# A nanobody against a Pentapetalae epsin domain

The target is an epsin domain from Pentapetalae: MEIHGHQKHVPWESYQRAAFEVDDYWRIVEILHQRLSKFDKKNWRVSYKALLLLEHLLTHGPLRISEEFLTDKHVIKETGNFEYIDERGFNWGLSIRKLSERISKLLENETFLKEERARARQLTSWD

The starting nanobody, numbered sequentially along its chain: QVQLQESGGGLVQAGSSLRLACAATGSRINFHFIGWYRQAPGKQRGMVAIILGETLTNYADSVKGRFTISRDNAKNTVYLQMNSLKPEDTATYYCHAEDFEISDGSLVDYEYWGQGTQVTVSS

A model of the two together, with the target as the first chain:
Amino acid sequence: MEIHGHQKHVPWESYQRAAFEVDDYWRIVEILHQRLSKFDKKNWRVSYKALLLLEHLLTHGPLRISEEFLTDKHVIKETGNFEYIDERGFNWGLSIRKLSERISKLLENETFLKEERARARQLTSWD
Amino acid sequence: QVQLQESGGGLVQAGSSLRLACAATGSRINFHFIGWYRQAPGKQRGMVAIILGETLTNYADSVKGRFTISRDNAKNTVYLQMNSLKPEDTATYYCHAEDFEISDGSLVDYEYWGQGTQVTVSS
């Protein structure tokens, strides 16, 4: 199987499962911290996809993820200030802000986090 | 191999509704990003609506309030409900999905496109 250079494609559900394994958990956490801290307008998609993975893990992964990323709260909120409308008029900055605001709420509001995790369990048929 | 197949296009009068569907088949890929682009003759392809993860949506301003994107995870299908159609909505509509992986500190993208479905709105 050919994928873009270095290793086989790892499906999103594989990251979810890996977050429950000790060695894989810390690898995922390290990558996410690095990607979130390195926001760059030219590479905004890198940070954007890191936010998507974090949101997924907050709702489908181990509960401790929420505690782990409290230290990134300021970076996550700052990334939500990114403004970008592409050449075709689509507002990607709005997409990133919506995602950043949702993640911030998941990190800061335990009741909201519990509710969203319960809702996610009801929607479990991805396979 | 992942394949995206659109359906639901057609010729309709202005003011009508259509519902597009995009069914994903083949190897299981979790899509972190899935949505609809459209391209009218002589125009560049542009994003119409997207779903980010499971719940967050965003729309092009020209369709906001008239179009609704949704997904059915059990069927691995994404829908675009198009209400109050206008002649300027005439285009080929393409389903687009992205996935990614993290490898050696880099994000590597995988993207998939459908073949397109024609929507024609007459005045």
């Amino acid at each position: 199987m050919e994928i873009h250079g270095h290793q086989k494609h790892v499906p999103w559900e594989s990251y979810q499962r890996a977050a429950f394994e000790v060695d894989d958990y810390w690898r995922i956490v390290e990558i996410l911290h690095q990607r979130l801290s390195k926001f760059d307008k030219k590479n905004w998609r890198v940070s954007y996809k890191a936010l998507l993975l974090l949101e997924h893990l907050l709702t489908h992964g181990p509960l401790r993820i929420s505690e782990e990323f409290l230290t990134d709260k300021h970076v996550i909120k700052e990334t939500g200030n990114f403004e970008y409308i592409d050449e075709r008029g689509f507002n990607w900055g709005l997409s990133i802000r919506k995602l950043s605001e949702r993640i911030s709420k998941l990190l800061e509001n335990e009741t909201f986090l519990k509710e969203e995790r319960a809702r996610a369990r009801q929607l479990t048929s991805w396979d | 191999q992942v394949q995206l197949q659109e359906s639901g296009g057609g010729l309709v009068q202005a003011g009508s509704s259509l519902r597009l569907a995009c069914a994903a088949t083949g190897s299981r890929i979790n899509f972190h990003f899935i949505g609809w682009y459209r391209q009218a003759p002589g125009k560049q392809r542009g994003m119409v609506a997207i779903i980010l993860g499971e719940t967050l949506t965003n729309y092009a301003d020209s369709v906001k309030g008239r179009f609704t994107i949704s997904r059915d995870n059990a069927k691995n299908t994404v829908y675009l409900q198009m209400n109050s159609l206008k002649p300027e909505d005439t285009a080929t509509y393409y389903c687009h999905a992205e996935d990614f992986e993290i490898s050696d500190g880099s994000l590597v993208d995988y993207e998939y496109w459908g073949q397109g479905t024609q929507v024609t709105v007459s005045s």

All structures here are modeled, and every effect on binding is a prediction drawn from them.

## The loop edges and CDR2

We begin with F31N, D104L and V108T. Binder F31 grazes target W12, V108 grazes target H4, and D104 has no stable partner. The variant is predicted to bind about as well, so the parent sequence stays. The pose shifts and none of the new residues makes a lasting contact, suggesting these positions contribute little.

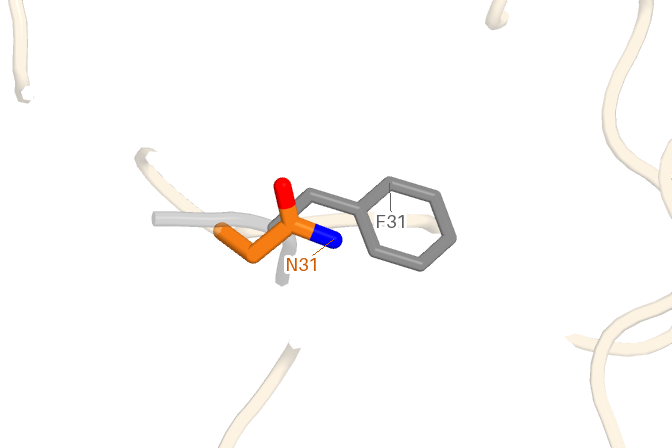
F31N, with no target residue near enough to draw; close-ups show old side chains in gray, new ones in orange and target residues in blue. Throughout, dashed lines are the polar contacts of just the one model drawn; only those that persist from model to model count as bonds in the text.

Next come N30D, N58D and Y59V. Binder N58 rests on target F90 and hydrogen-bonds to S95 and the N91 backbone, while N30 and Y59 make only glancing contacts. In this model, the changes leave binding no better or worse, and are set aside. D58 keeps the S95 bond and pairs with target K98, but losing its other contacts, and placing D30 near target E13, may cancel the gain.

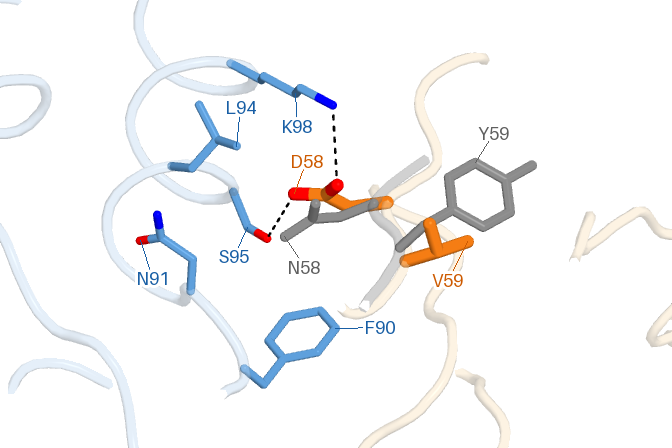
N58D and Y59V with target F90, N91, S95 and K98.

H32R, L56S and D109S replace a histidine against target W12 and L52, a leucine against target L99 and R102, and an aspartate paired with target K49. The modeled complex binds far less tightly than the parent's. R32 reaches target H56, but S56 hardly makes contact and S109 offers K49 only a neutral partner. The lost packing and salt bridge are plausible causes.

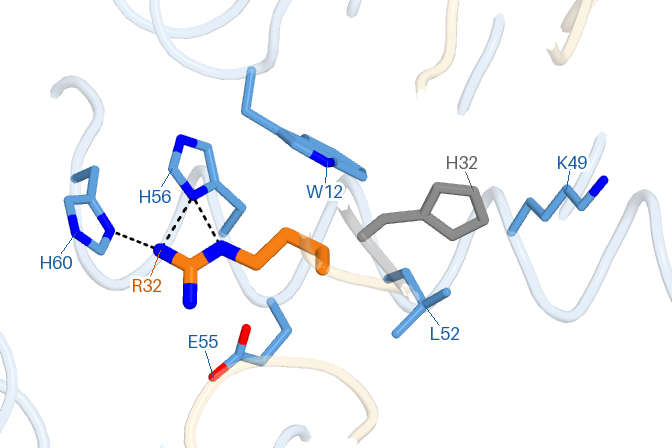
H32R with target W12, L52 and H56.

In I29W, F31Y and T55R, the old residues do little: I29 has no partner, F31 brushes target W12, and T55 brushes target R102. The changes likely leave complex formation unaffected, and are not kept. In a shifted pose, Y31 meets target H56 and R55 pairs with target E116, though nearby target R102 and R119 may repel it in return.

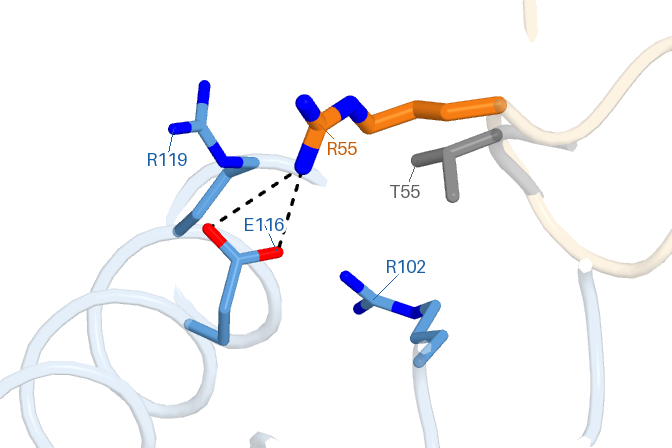
T55R with target R102, E116 and R119.

I29V, F33L, N58H and D109Y alter the idle I29, the F33 contact with target W92, the N58 hydrogen bonds and the salt bridge to target K49. The model says they greatly weaken the interface. No reliable pose emerges, so there are no contacts to explain the loss.

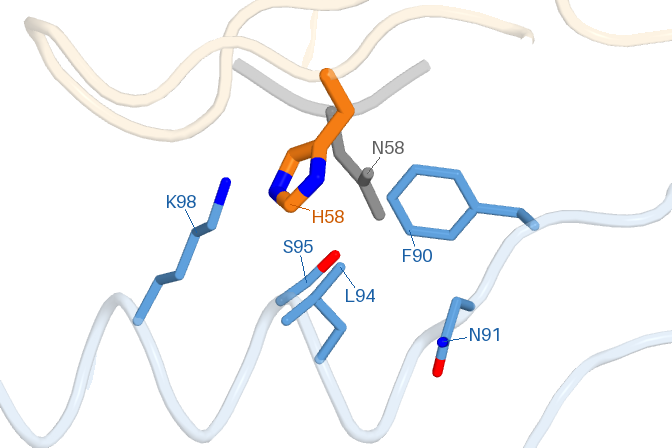
N58H with target F90, N91 and S95.

## CDR3 and the helix bearing target K49

L56G, T57S, L107V and D109E come next. Besides the L56 packing and D109 salt bridge, they affect T57, whose backbone bonds to target K98, and L107, which lies on target V46. It would seem that they leave predicted affinity lower. S57 retains its bond, V107 moves to target I31 and R35, and E109 pairs with both R35 and K49. G56 touches nothing, again hinting that this position needs a hydrophobic side chain.

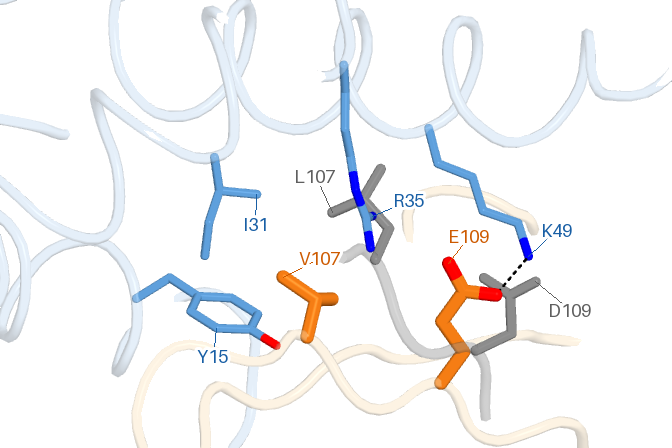
L107V and D109E with target I31, R35 and K49.

For H32I, L52G and D104Q, binder H32 starts against target W12 and L52, binder L52 against target Y48 and S95, and D104 free. The variant is predicted to bind worse. I32 keeps the histidine's partners and adds target K49, while Q104 stays free, so I suspect the gap left by G52.

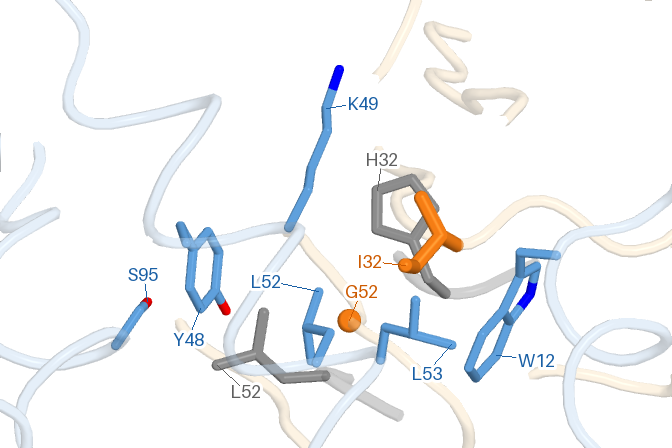
H32I and L52G with target W12, Y48, K49, L52 and S95.

H32V, E54M, F100W and L107M involve positions 32 and 107 again, plus E54, bonded to target H60, and F100, against target K49 and L53. In this model, binding appears no better or worse, and the parent sequence stays. V32 preserves the packing, M54 spreads toward target L123, and W100 reaches target W12, but M107 makes only light contact. Extra contact evidently need not pay.

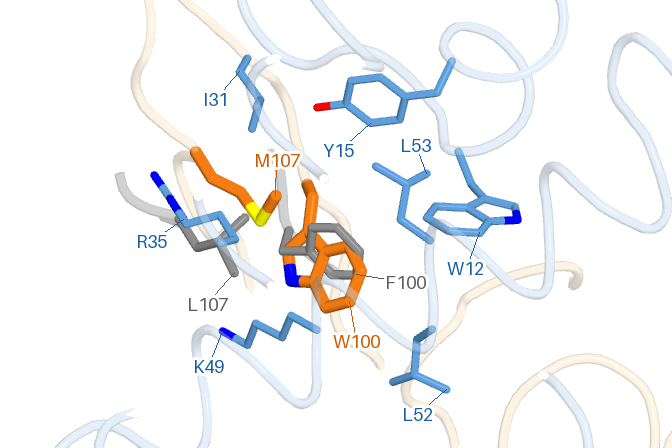
F100W and L107M with target W12, I31, R35, K49, L52 and L53.

N58Y, D99E, L107I and D109G replace the residues meeting target N91 and S95, H9, V46, and K49, respectively. The complex is expected to bind far less tightly than the parent's. The pose moves: Y58 packs without hydrogen bonds, E99 loses H9, and G109 cannot form a salt bridge, although I107 holds V46. Those polar losses could account for it.

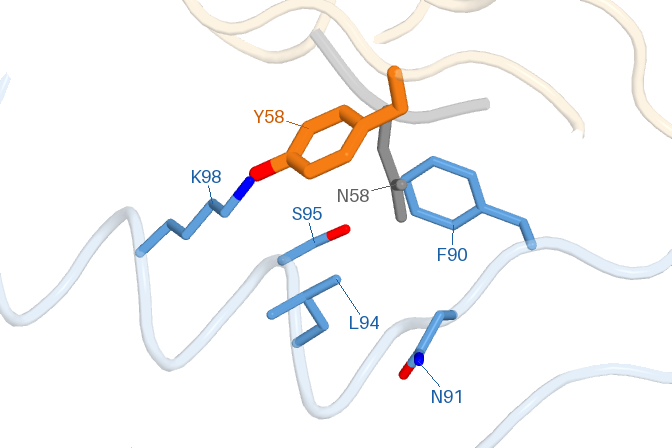
N58Y with target F90, N91, S95 and K98.

Then come H32N, G53A and L107F. Binder H32 lies on target W12 and L52, G53 skims that same leucine, and L107 rests on target V46. The changes likely favor complex formation, and this becomes the parent sequence. N32 loosens its contacts, A53 meets target E55, and F107 settles among target I31, K49, A50 and L53. The ring may fill this largely hydrophobic patch better than the aliphatic residues do, though its effect is not isolated.

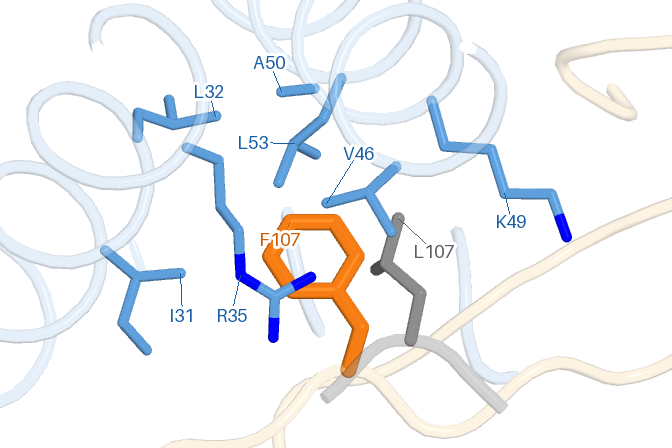
L107F with target I31, V46, K49, A50 and L53.

## The target's F90 loop and neighboring helices

I50Y, Y59N and D99S change binder I50, which sits on target F90, Y59, which grazes it, and D99, now only skimming target P11 and W12. The model says they weaken the interface severely. N59 and S99 keep their faint contacts, but Y50 largely loses F90, and binder L56 and N58 lose some packing. Perhaps tyrosine is too bulky here.

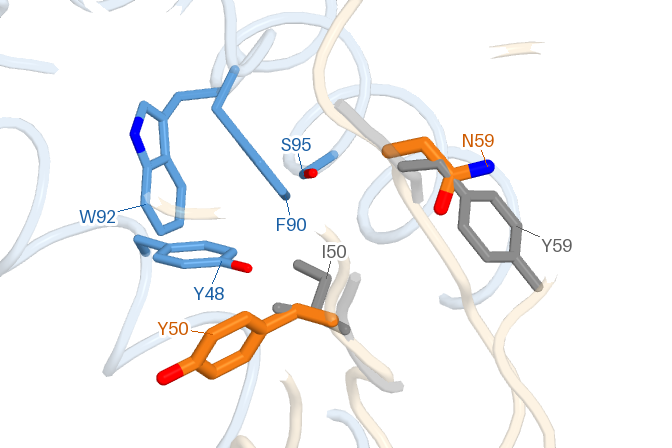
I50Y and Y59N with target Y48, F90 and W92.

Next are L52R, I102V and D109E. Binder L52 touches target Y48, L52 and L99; I102 touches target Y15, I28, I31 and L53; D109 pairs with target K49. Predicted affinity would seem to end up much lower. R52 gains a salt bridge to target E55 but gives up Y48 and L99, V102 holds only target D24 and I28, and E109 still reaches K49. Charge pairing probably cannot replace the lost hydrophobic packing.

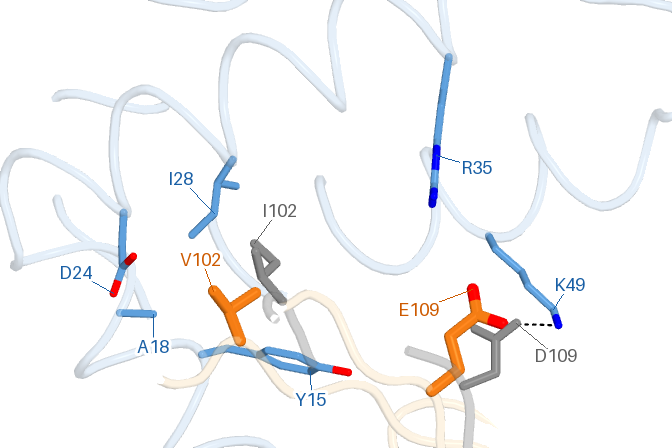
I102V and D109E with target Y15, D24, I28 and K49.

S27L, R28V, F33Q and A53Y alter two peripheral residues, along with F33 on target Y48 and W92, and A53 on target E55. The variant is predicted to bind worse. L27 and V28 have no partners, Q33 hydrogen-bonds to Y48, and Y53 turns to target R102. A polar residue may suit the aromatic patch poorly, or tyrosine may crowd position 53.

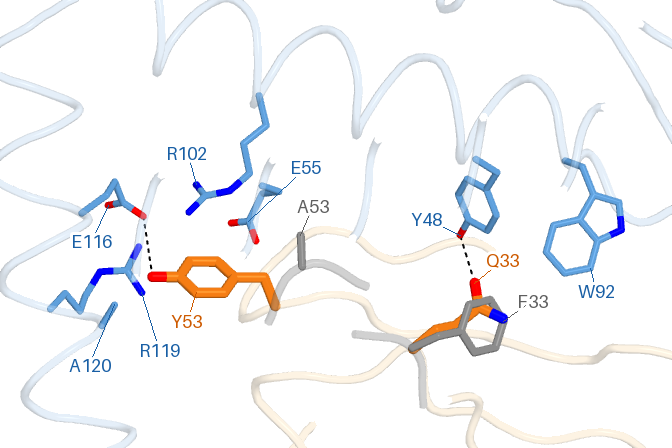
A53Y and F33Q with target Y48, E55, W92 and R102.

## Around target W12, L52 and K98

With R28Q, N32S and F100Y, binder R28 and N32 start with light contacts, while F100 lies on target K49, L52 and L53 and bonds through its backbone to target Y15. In this model, binding appears unchanged, so the parent sequence stays. Q28 is free, S32 and Y100 both touch target W12, and the Y15 bond survives. One aromatic seems much like another at position 100.

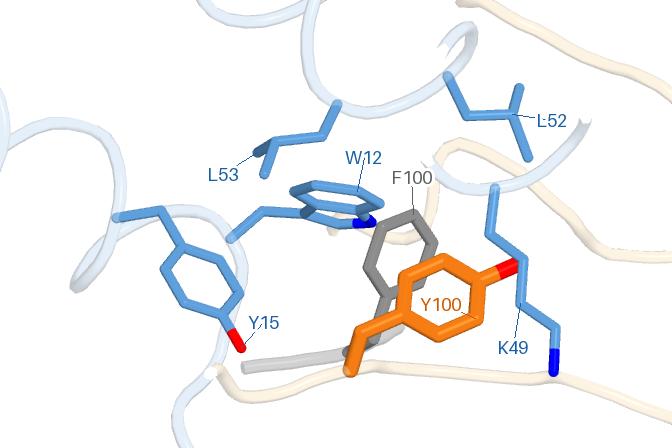
F100Y with target W12, Y15, K49, L52 and L53.

D99R, F100L and S103A replace that phenylalanine, the aspartate skimming target P11 and W12, and a serine without partners. The modeled complex binds more tightly, and the variant becomes the parent sequence. R99 and A103 make no stable contact, L100 sits on target L52 and L53, and binder F107 gains target I28, while the backbone bonds to target Y15 disappear. Leucine may let CDR3 settle differently, but the contacts do not clearly explain the gain.

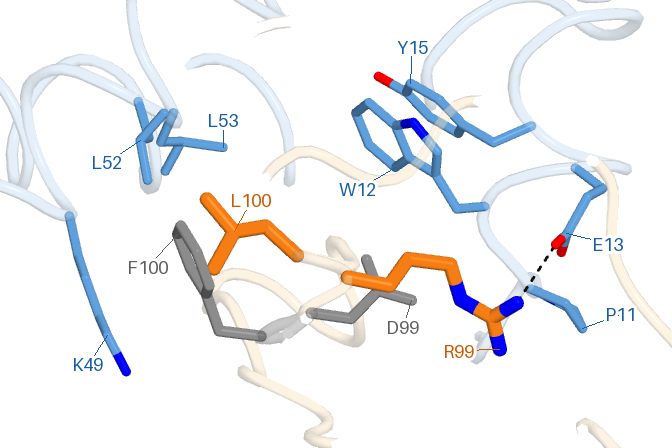
F100L and D99R with target P11, W12, Y15, L52 and L53.

I29T, F33A, L56I and E98L affect the free I29, F33 on target Y48 and W92, L56 on target K98, L99 and R102, and binder E98, paired with target K49. They likely favor complex formation, and are carried forward. I56 keeps all three partners, L98 packs against K49, and A33 makes only light contact. The pose shifts, bringing binder I102 onto target I31 and L53 and bonding the backbones of binder D61 and target G89. Removing the ring may permit this reseating, but no single change can take the credit.

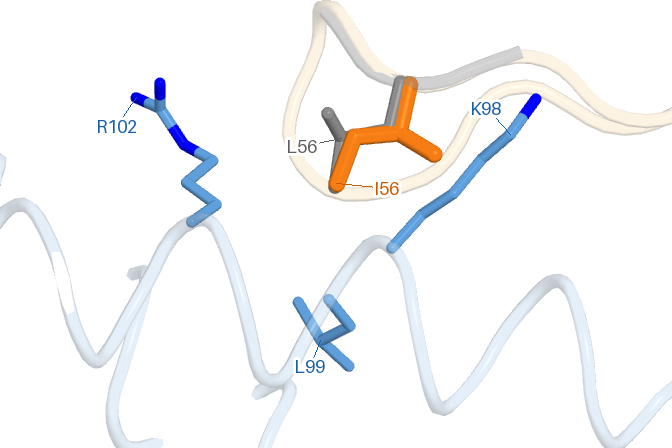
L56I with target K98, L99 and R102.

## What the target wants

That variant is the best overall, predicted with a confident interface to bind far better than the start. It carries I29T, H32N, F33A, G53A, L56I, E98L, D99R, F100L, S103A and L107F: QVQLQESGGGLVQAGSSLRLACAATGSRTNFNAIGWYRQAPGKQRGMVAIILAETITNYADSVKGRFTISRDNAKNTVYLQMNSLKPEDTATYYCHALRLEIADGSFVDYEYWGQGTQVTVSS

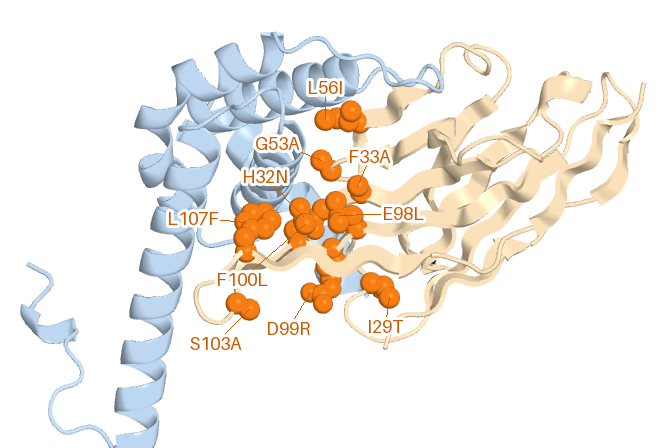
The final complex, with the target pale blue, the binder pale orange and side chains that differ from the start as orange spheres.

The predictions favor hydrophobic coverage of two regions. In CDR3, binder L100, I102 and F107 cover target I28, I31, A50, L52 and L53. Around CDR2, binder M47 and I50 meet target F90, binder L52 meets target Y48, and leucine or isoleucine at 56 lies along target K98, L99 and R102.

They also favor a small hydrogen-bonding residue at binder 58, facing target S95, and aspartate at 109, facing target K49. Every variant replacing D109 fares worse, even with glutamate, though always alongside other changes. The second acid at 98 appears dispensable, and position 32 tolerates several smaller side chains.

With the same caution about grouped changes, the predictions argue against glycine or serine at 56, glycine or arginine at 52, rings at 50, 53 or 58, and shortening I102. A new salt bridge at the rim seems a poor trade for close hydrophobic packing.